Biochemist: The target is a DUF7166 domain-containing protein from Staphylococcus: MEQEQKDVIQDIYTTLGTTVGDKATEYEHHFKEGHNEWTETVDREQNLQAIIEWAIQQIENNFDGVK

The starting nanobody, numbered sequentially along its chain, is: QVQLVESGGALVQPGGSLRLSCAASGFSLSEYNVRWYRQAPGKEREWVAAILPGGGYATYEDSVKGRFTISRDDARNTVYLQMNSLKPEDTAVYYCAALKFLEITPNGIPIFEIHWGQGTQVTVSS

Structural biologist: Every structure and outcome here is computed, and none is confirmed by experiment.

Biochemist: The first trial swaps binder isoleucine 111 to leucine in CDR3, where it rests against target His30 and Lys32. Does predicted recognition improve?

Structural biologist: No, it worsens. Leucine keeps His30 but loses Lys32, and contacts gained elsewhere apparently don't compensate. This stretch of CDR3 pairs with a target strand, so isoleucine's beta-branched shape, which favors extended backbones, may suit it better.

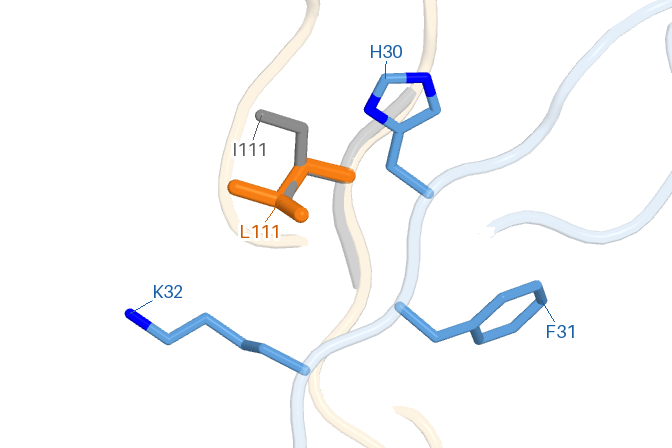
Isoleucine 111 (gray) to leucine (orange), with target His30, Phe31 and Lys32 (blue). Throughout, dashed lines are the polar contacts of just the one model drawn; only those that persist from model to model count as bonds in the text.

Biochemist: Also in CDR3, Phe101 lies against Ala50 and Trp54 on a target helix. Is phenylalanine 101 to isoleucine expected to make the binder stickier?

Structural biologist: No, about equally sticky, so phenylalanine stays. Isoleucine loses Ala50 but still meets Trp54, suggesting that a smaller hydrophobic group can cover enough of this patch.

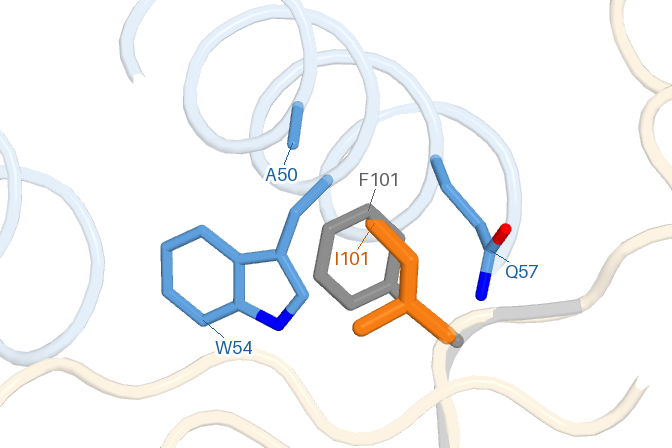
Phenylalanine 101 to isoleucine, with target Ala50, Trp54 and Gln57.

Biochemist: CDR3's Pro110 touches target His29 and hydrogen-bonds to His30, backbone to backbone. Does pairing proline 110 to isoleucine with phenylalanine 101 to isoleucine hurt binding?

Structural biologist: No, predicted binding is essentially unchanged, and neither swap is kept. Ile101 touches both Ala50 and Trp54 this time, while Ile110 retains proline's contacts and adds target Ala50 and Ile51. The extra hydrophobic contact brings no evident benefit.

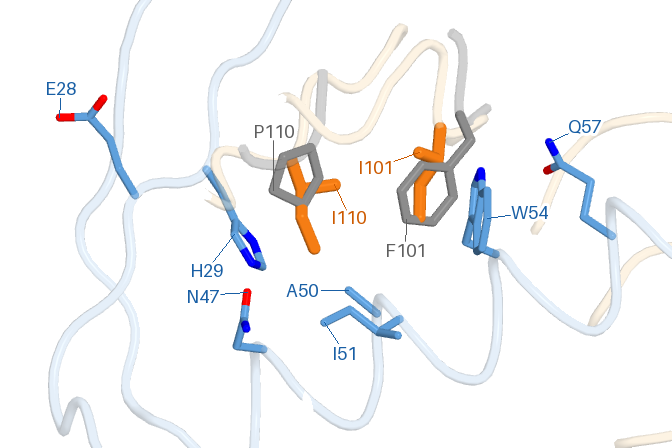
Proline 110 and phenylalanine 101 each to isoleucine, with target His29, Ala50, Ile51 and Trp54.

Biochemist: Does binding rise with proline 110 to isoleucine alone, at that same spot beside His29?

Structural biologist: No, it stays flat in the prediction, so proline remains. Isoleucine preserves the backbone bond and reaches target Ile51. Perhaps the added contact only offsets the loss of proline's rigidity.

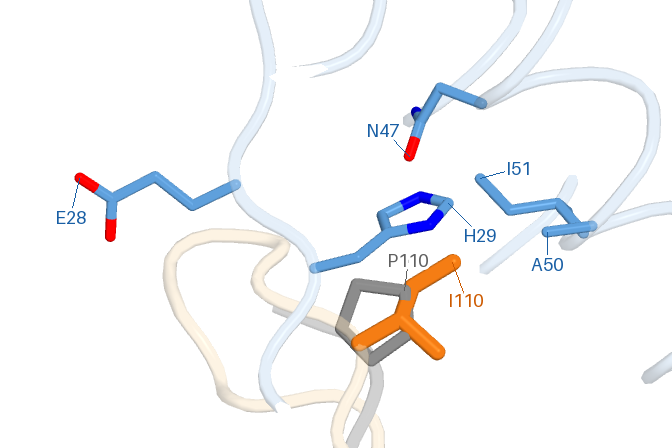
Proline 110 to isoleucine, with target His29, Ala50 and Ile51.

Biochemist: In CDR1, Asn33 hydrogen-bonds to target Glu53. Is asparagine 33 to aspartate a help, a hindrance or neither?

Structural biologist: A predicted hindrance. Aspartate is nearly the same shape, but it replaces a hydrogen-bond donor with a negative charge close to Glu53. The two carboxylates probably repel.

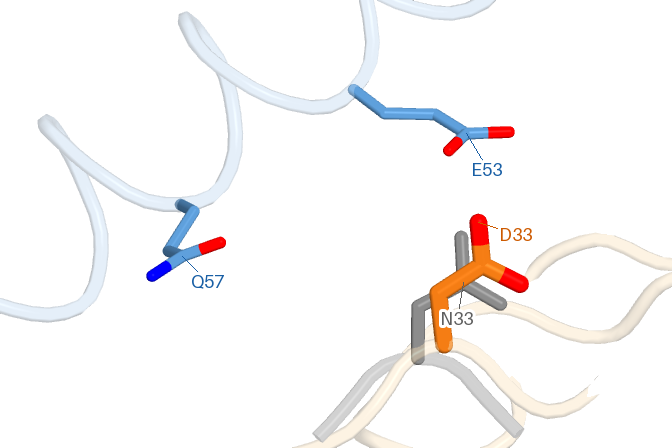
Asparagine 33 to aspartate, with target Glu53 and Gln57.

Biochemist: Back in CDR3, Ile109 leans on His30 of the target strand. Does isoleucine 109 to arginine improve recognition?

Structural biologist: No, modelled recognition worsens. Arginine leaves His30 and lies against target Glu28, without a salt bridge despite their opposite charges. Giving up the histidine contact may be the cost.

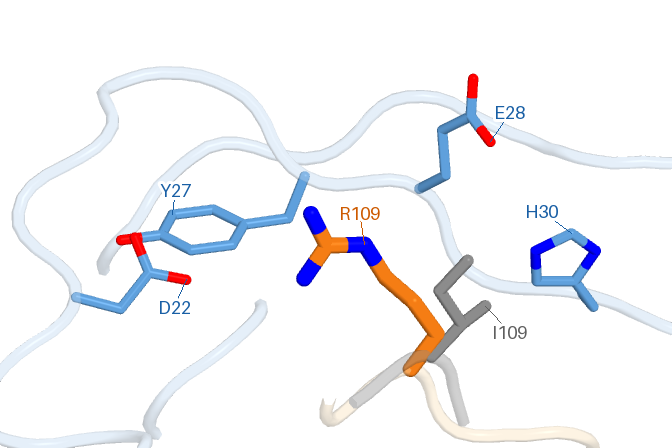
Isoleucine 109 to arginine, with target Asp22, Tyr27, Glu28 and His30.

Biochemist: At that same His30 contact, does isoleucine 109 to methionine make the binder stickier?

Structural biologist: Yes, it is predicted to be stickier, and this becomes the baseline. Methionine spans target Glu28, His29 and His30. Its flexible, uncharged chain seems able to follow the strand while holding the histidine that arginine abandons.

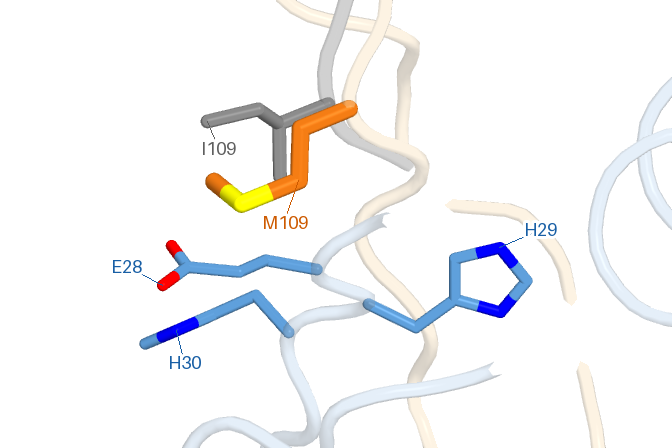
Isoleucine 109 to methionine, with target Glu28, His29 and His30.

Biochemist: Next door, binder Pro110 still meets target His29 and the His30 backbone. Does proline 110 to tyrosine hurt binding?

Structural biologist: Yes, it hurts predicted binding. Tyrosine adds hydrogen bonds to target Asp22, Asn47 and the Glu28 backbone, and touches Tyr27 and Ile51. However, binder Phe101 shifts off target Ala50 and Glu53, and binder Ile104 loses target Trp54. The bulky ring may win its local contacts by disturbing the rest of the loop.

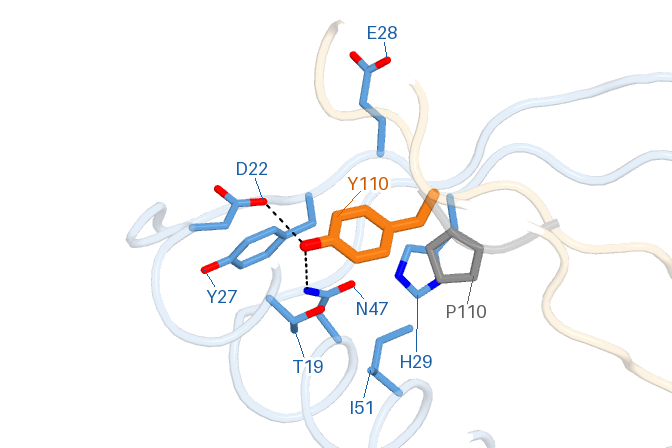
Proline 110 to tyrosine, with target Asp22, Tyr27, His29, Asn47 and Ile51.

Biochemist: CDR1's Arg35 forms a salt bridge with target Glu53. Tell me whether binding rises after swapping arginine 35 to glycine.

Structural biologist: No, computed binding stays level, and the baseline keeps arginine. Glycine makes no lasting contact with the target, so the bridge seems to contribute little overall, perhaps because pairing charges also means stripping water from them.

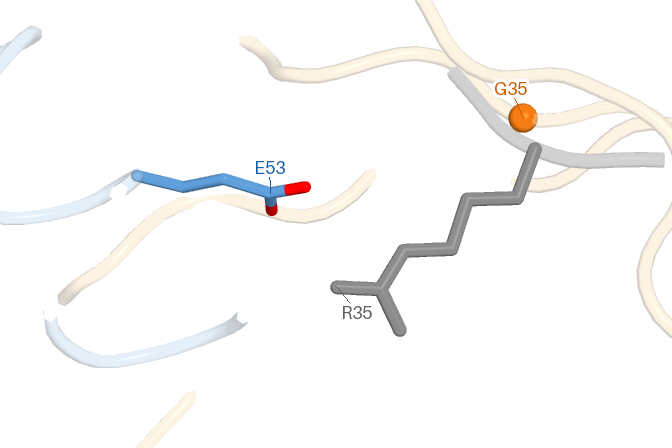
Arginine 35 to glycine, with target Glu53.

Biochemist: CDR3's Phe112 sits against target His29 and Phe31, with backbone bonds to His30 and Lys32. What is your verdict on phenylalanine 112 to tyrosine?

Structural biologist: A help, by the prediction, and it joins Met109 in the baseline. Tyrosine preserves those contacts and adds a hydrogen bond to His29. The likely benefit is a hydroxyl that finds a partner while the ring stays seated.

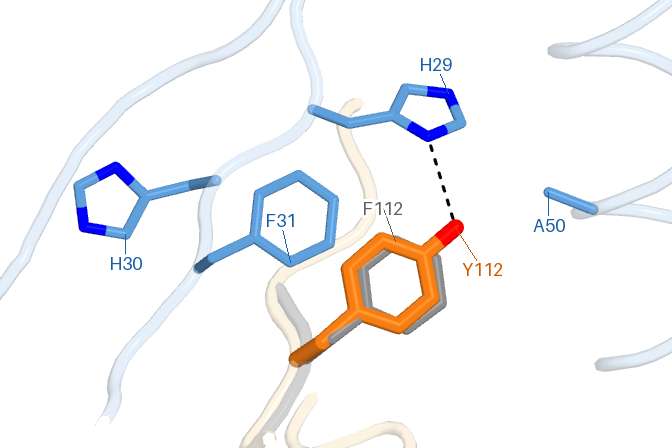
Phenylalanine 112 to tyrosine, with target His29, His30 and Phe31.

Biochemist: Binder Phe101 now covers target Ala50, Glu53, Trp54 and Gln57. Does phenylalanine 101 to proline confer better recognition?

Structural biologist: No, predicted recognition is far worse. The binder cannot be placed reliably, so there are no new contacts to interpret. Since isoleucine is tolerated on the earlier baseline, I suspect proline's constrained backbone and missing amide hydrogen matter more than the lost aromatic ring.

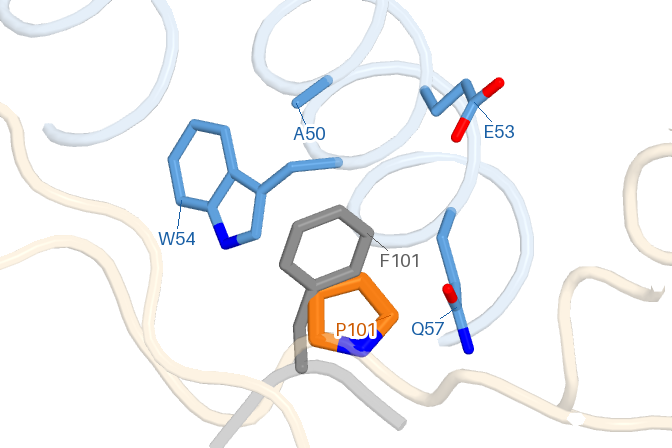
Phenylalanine 101 to proline, with target Ala50, Glu53, Trp54 and Gln57.

Biochemist: CDR2's Tyr57 touches target Ile56, and binder Pro110 remains against target His29. Do tyrosine 57 to phenylalanine and proline 110 to isoleucine together make the binder stickier?

Structural biologist: No, less sticky as modelled. Phe57 keeps Ile56 and Ile110 adds target Ala50 and Ile51, but binder Met109 loses target Glu28. Isoleucine, neutral earlier, might interfere with its new methionine neighbor, or the missing hydroxyl might matter. This trial cannot separate the two.

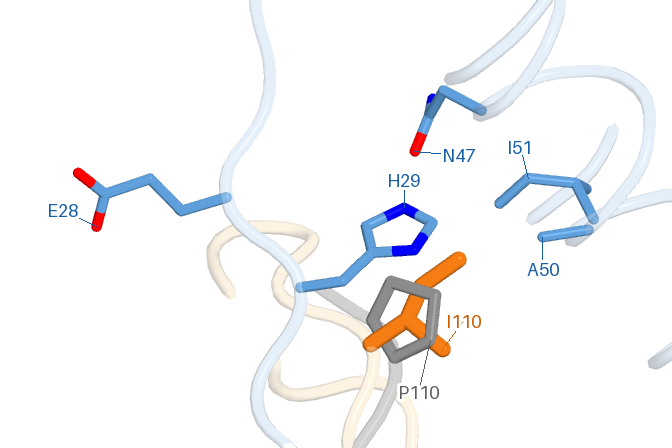
Proline 110 to isoleucine, with target Glu28, His29, Ala50 and Ile51.

Biochemist: In CDR2, Pro53 only grazes target Gln57 and Glu60, and Gly55 just brushes Glu60. Does combining proline 53 to alanine with glycine 55 to lysine hurt binding?

Structural biologist: No, it is predicted to help, and both enter the baseline. Ala53 lightly touches Glu60, while Lys55 lies against target Lys67. Binder Asn33 loses its bond to target Glu53, and binder Tyr57 leaves target Ile56. The loop may settle more comfortably, but the contacts don't explain the gain or assign it to either swap.

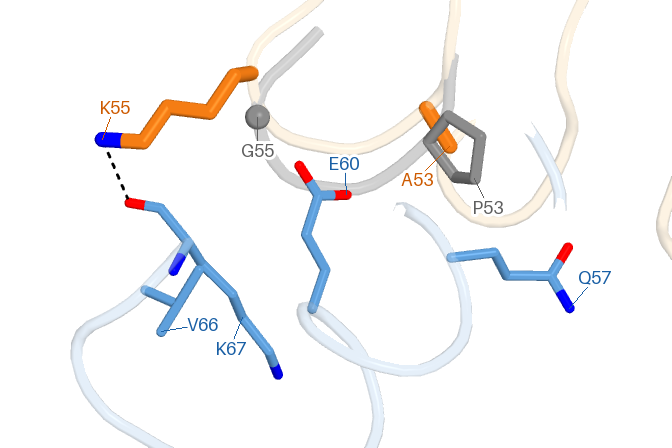
Proline 53 to alanine and glycine 55 to lysine, with target Gln57, Glu60, Val66 and Lys67.

Biochemist: CDR3's Leu99 makes only glancing contact with target Phe31. Does binding rise after leucine 99 to isoleucine?

Structural biologist: No, expected binding holds steady, and leucine stays. Isoleucine has no consistent target contact, which suggests this position is peripheral.

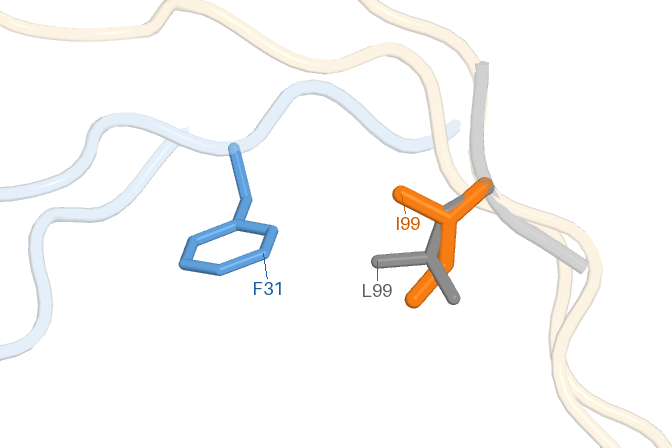
Leucine 99 to isoleucine, with target Phe31.

Biochemist: Binder Phe101 still covers target Ala50, Glu53, Trp54 and Gln57, and its backbone now hydrogen-bonds to Gln57. Would you call phenylalanine 101 to tryptophan a help, a hindrance or neither?

Structural biologist: A large hindrance to predicted binding. Tryptophan touches the same residues but loses that hydrogen bond. Its larger ring system may push the loop's backbone out of position.

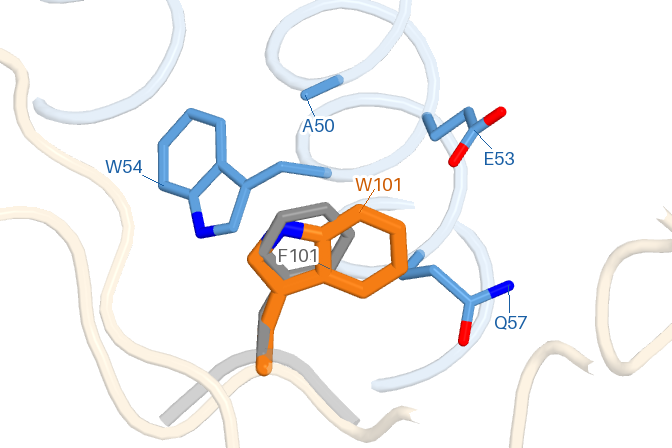
Phenylalanine 101 to tryptophan, with target Ala50, Glu53, Trp54 and Gln57.

Biochemist: Binder Lys55 rests against target Lys67. Does reverting lysine 55 to glycine improve recognition?

Structural biologist: No, computed recognition is about the same, so lysine stays. Glycine trades the Lys67 contact for a backbone hydrogen bond to target Glu60. Lysine thus looks dispensable, which points indirectly to proline 53 to alanine as the useful half of the earlier pair.

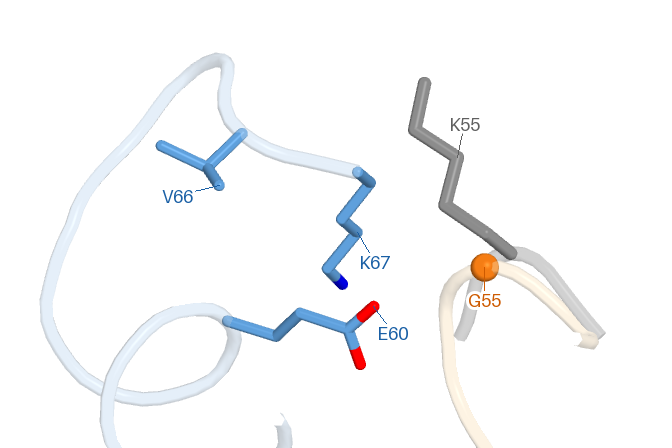
Lysine 55 to glycine, with target Glu60, Val66 and Lys67.

Biochemist: Which design comes out best overall?

Structural biologist: The one carrying proline 53 to alanine, glycine 55 to lysine, isoleucine 109 to methionine and phenylalanine 112 to tyrosine. It is predicted to bind far better than the start, with a confidently modelled interface.

Its sequence is: QVQLVESGGALVQPGGSLRLSCAASGFSLSEYNVRWYRQAPGKEREWVAAILAGKGYATYEDSVKGRFTISRDDARNTVYLQMNSLKPEDTAVYYCAALKFLEITPNGMPIYEIHWGQGTQVTVSS

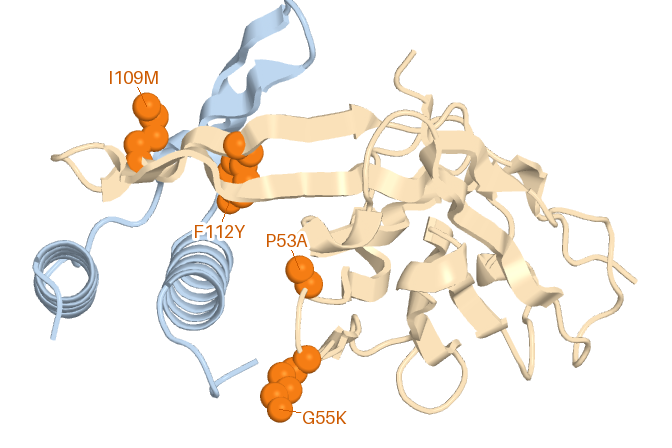
The whole final complex, with the target pale blue, the binder pale orange and side chains that differ from the start as orange spheres.

Biochemist: So what does this target want from a binder?

Structural biologist: The predictions favor a CDR3 that pairs with the target strand, using the backbones of binder residues 110, 112 and 114 to bond with target His30 and Lys32. Along that stretch, they favor flexible, uncharged methionine at 109, compact proline at 110, beta-branched isoleucine at 111, and tyrosine at 112 to hydrogen-bond with target His29. Binder Ile114, never varied, covers target Phe31 and Trp38.

Against the target helix, they favor a moderately sized hydrophobic residue at binder position 101, with binder Ile104 also resting on target Trp54. In CDR2, Leu52 meets target Glu53 and Ile56, and alanine seems preferable to proline at 53. Binder positions 35, 55 and 99 tolerate the swaps tried.

In the binder, the predictions disfavor proline or tryptophan at 101 most strongly, followed by tyrosine at 110, arginine at 109, leucine at 111 and a negative charge at 33 beside target Glu53. Added contacts seem most useful when they leave the existing fit on both strand and helix intact.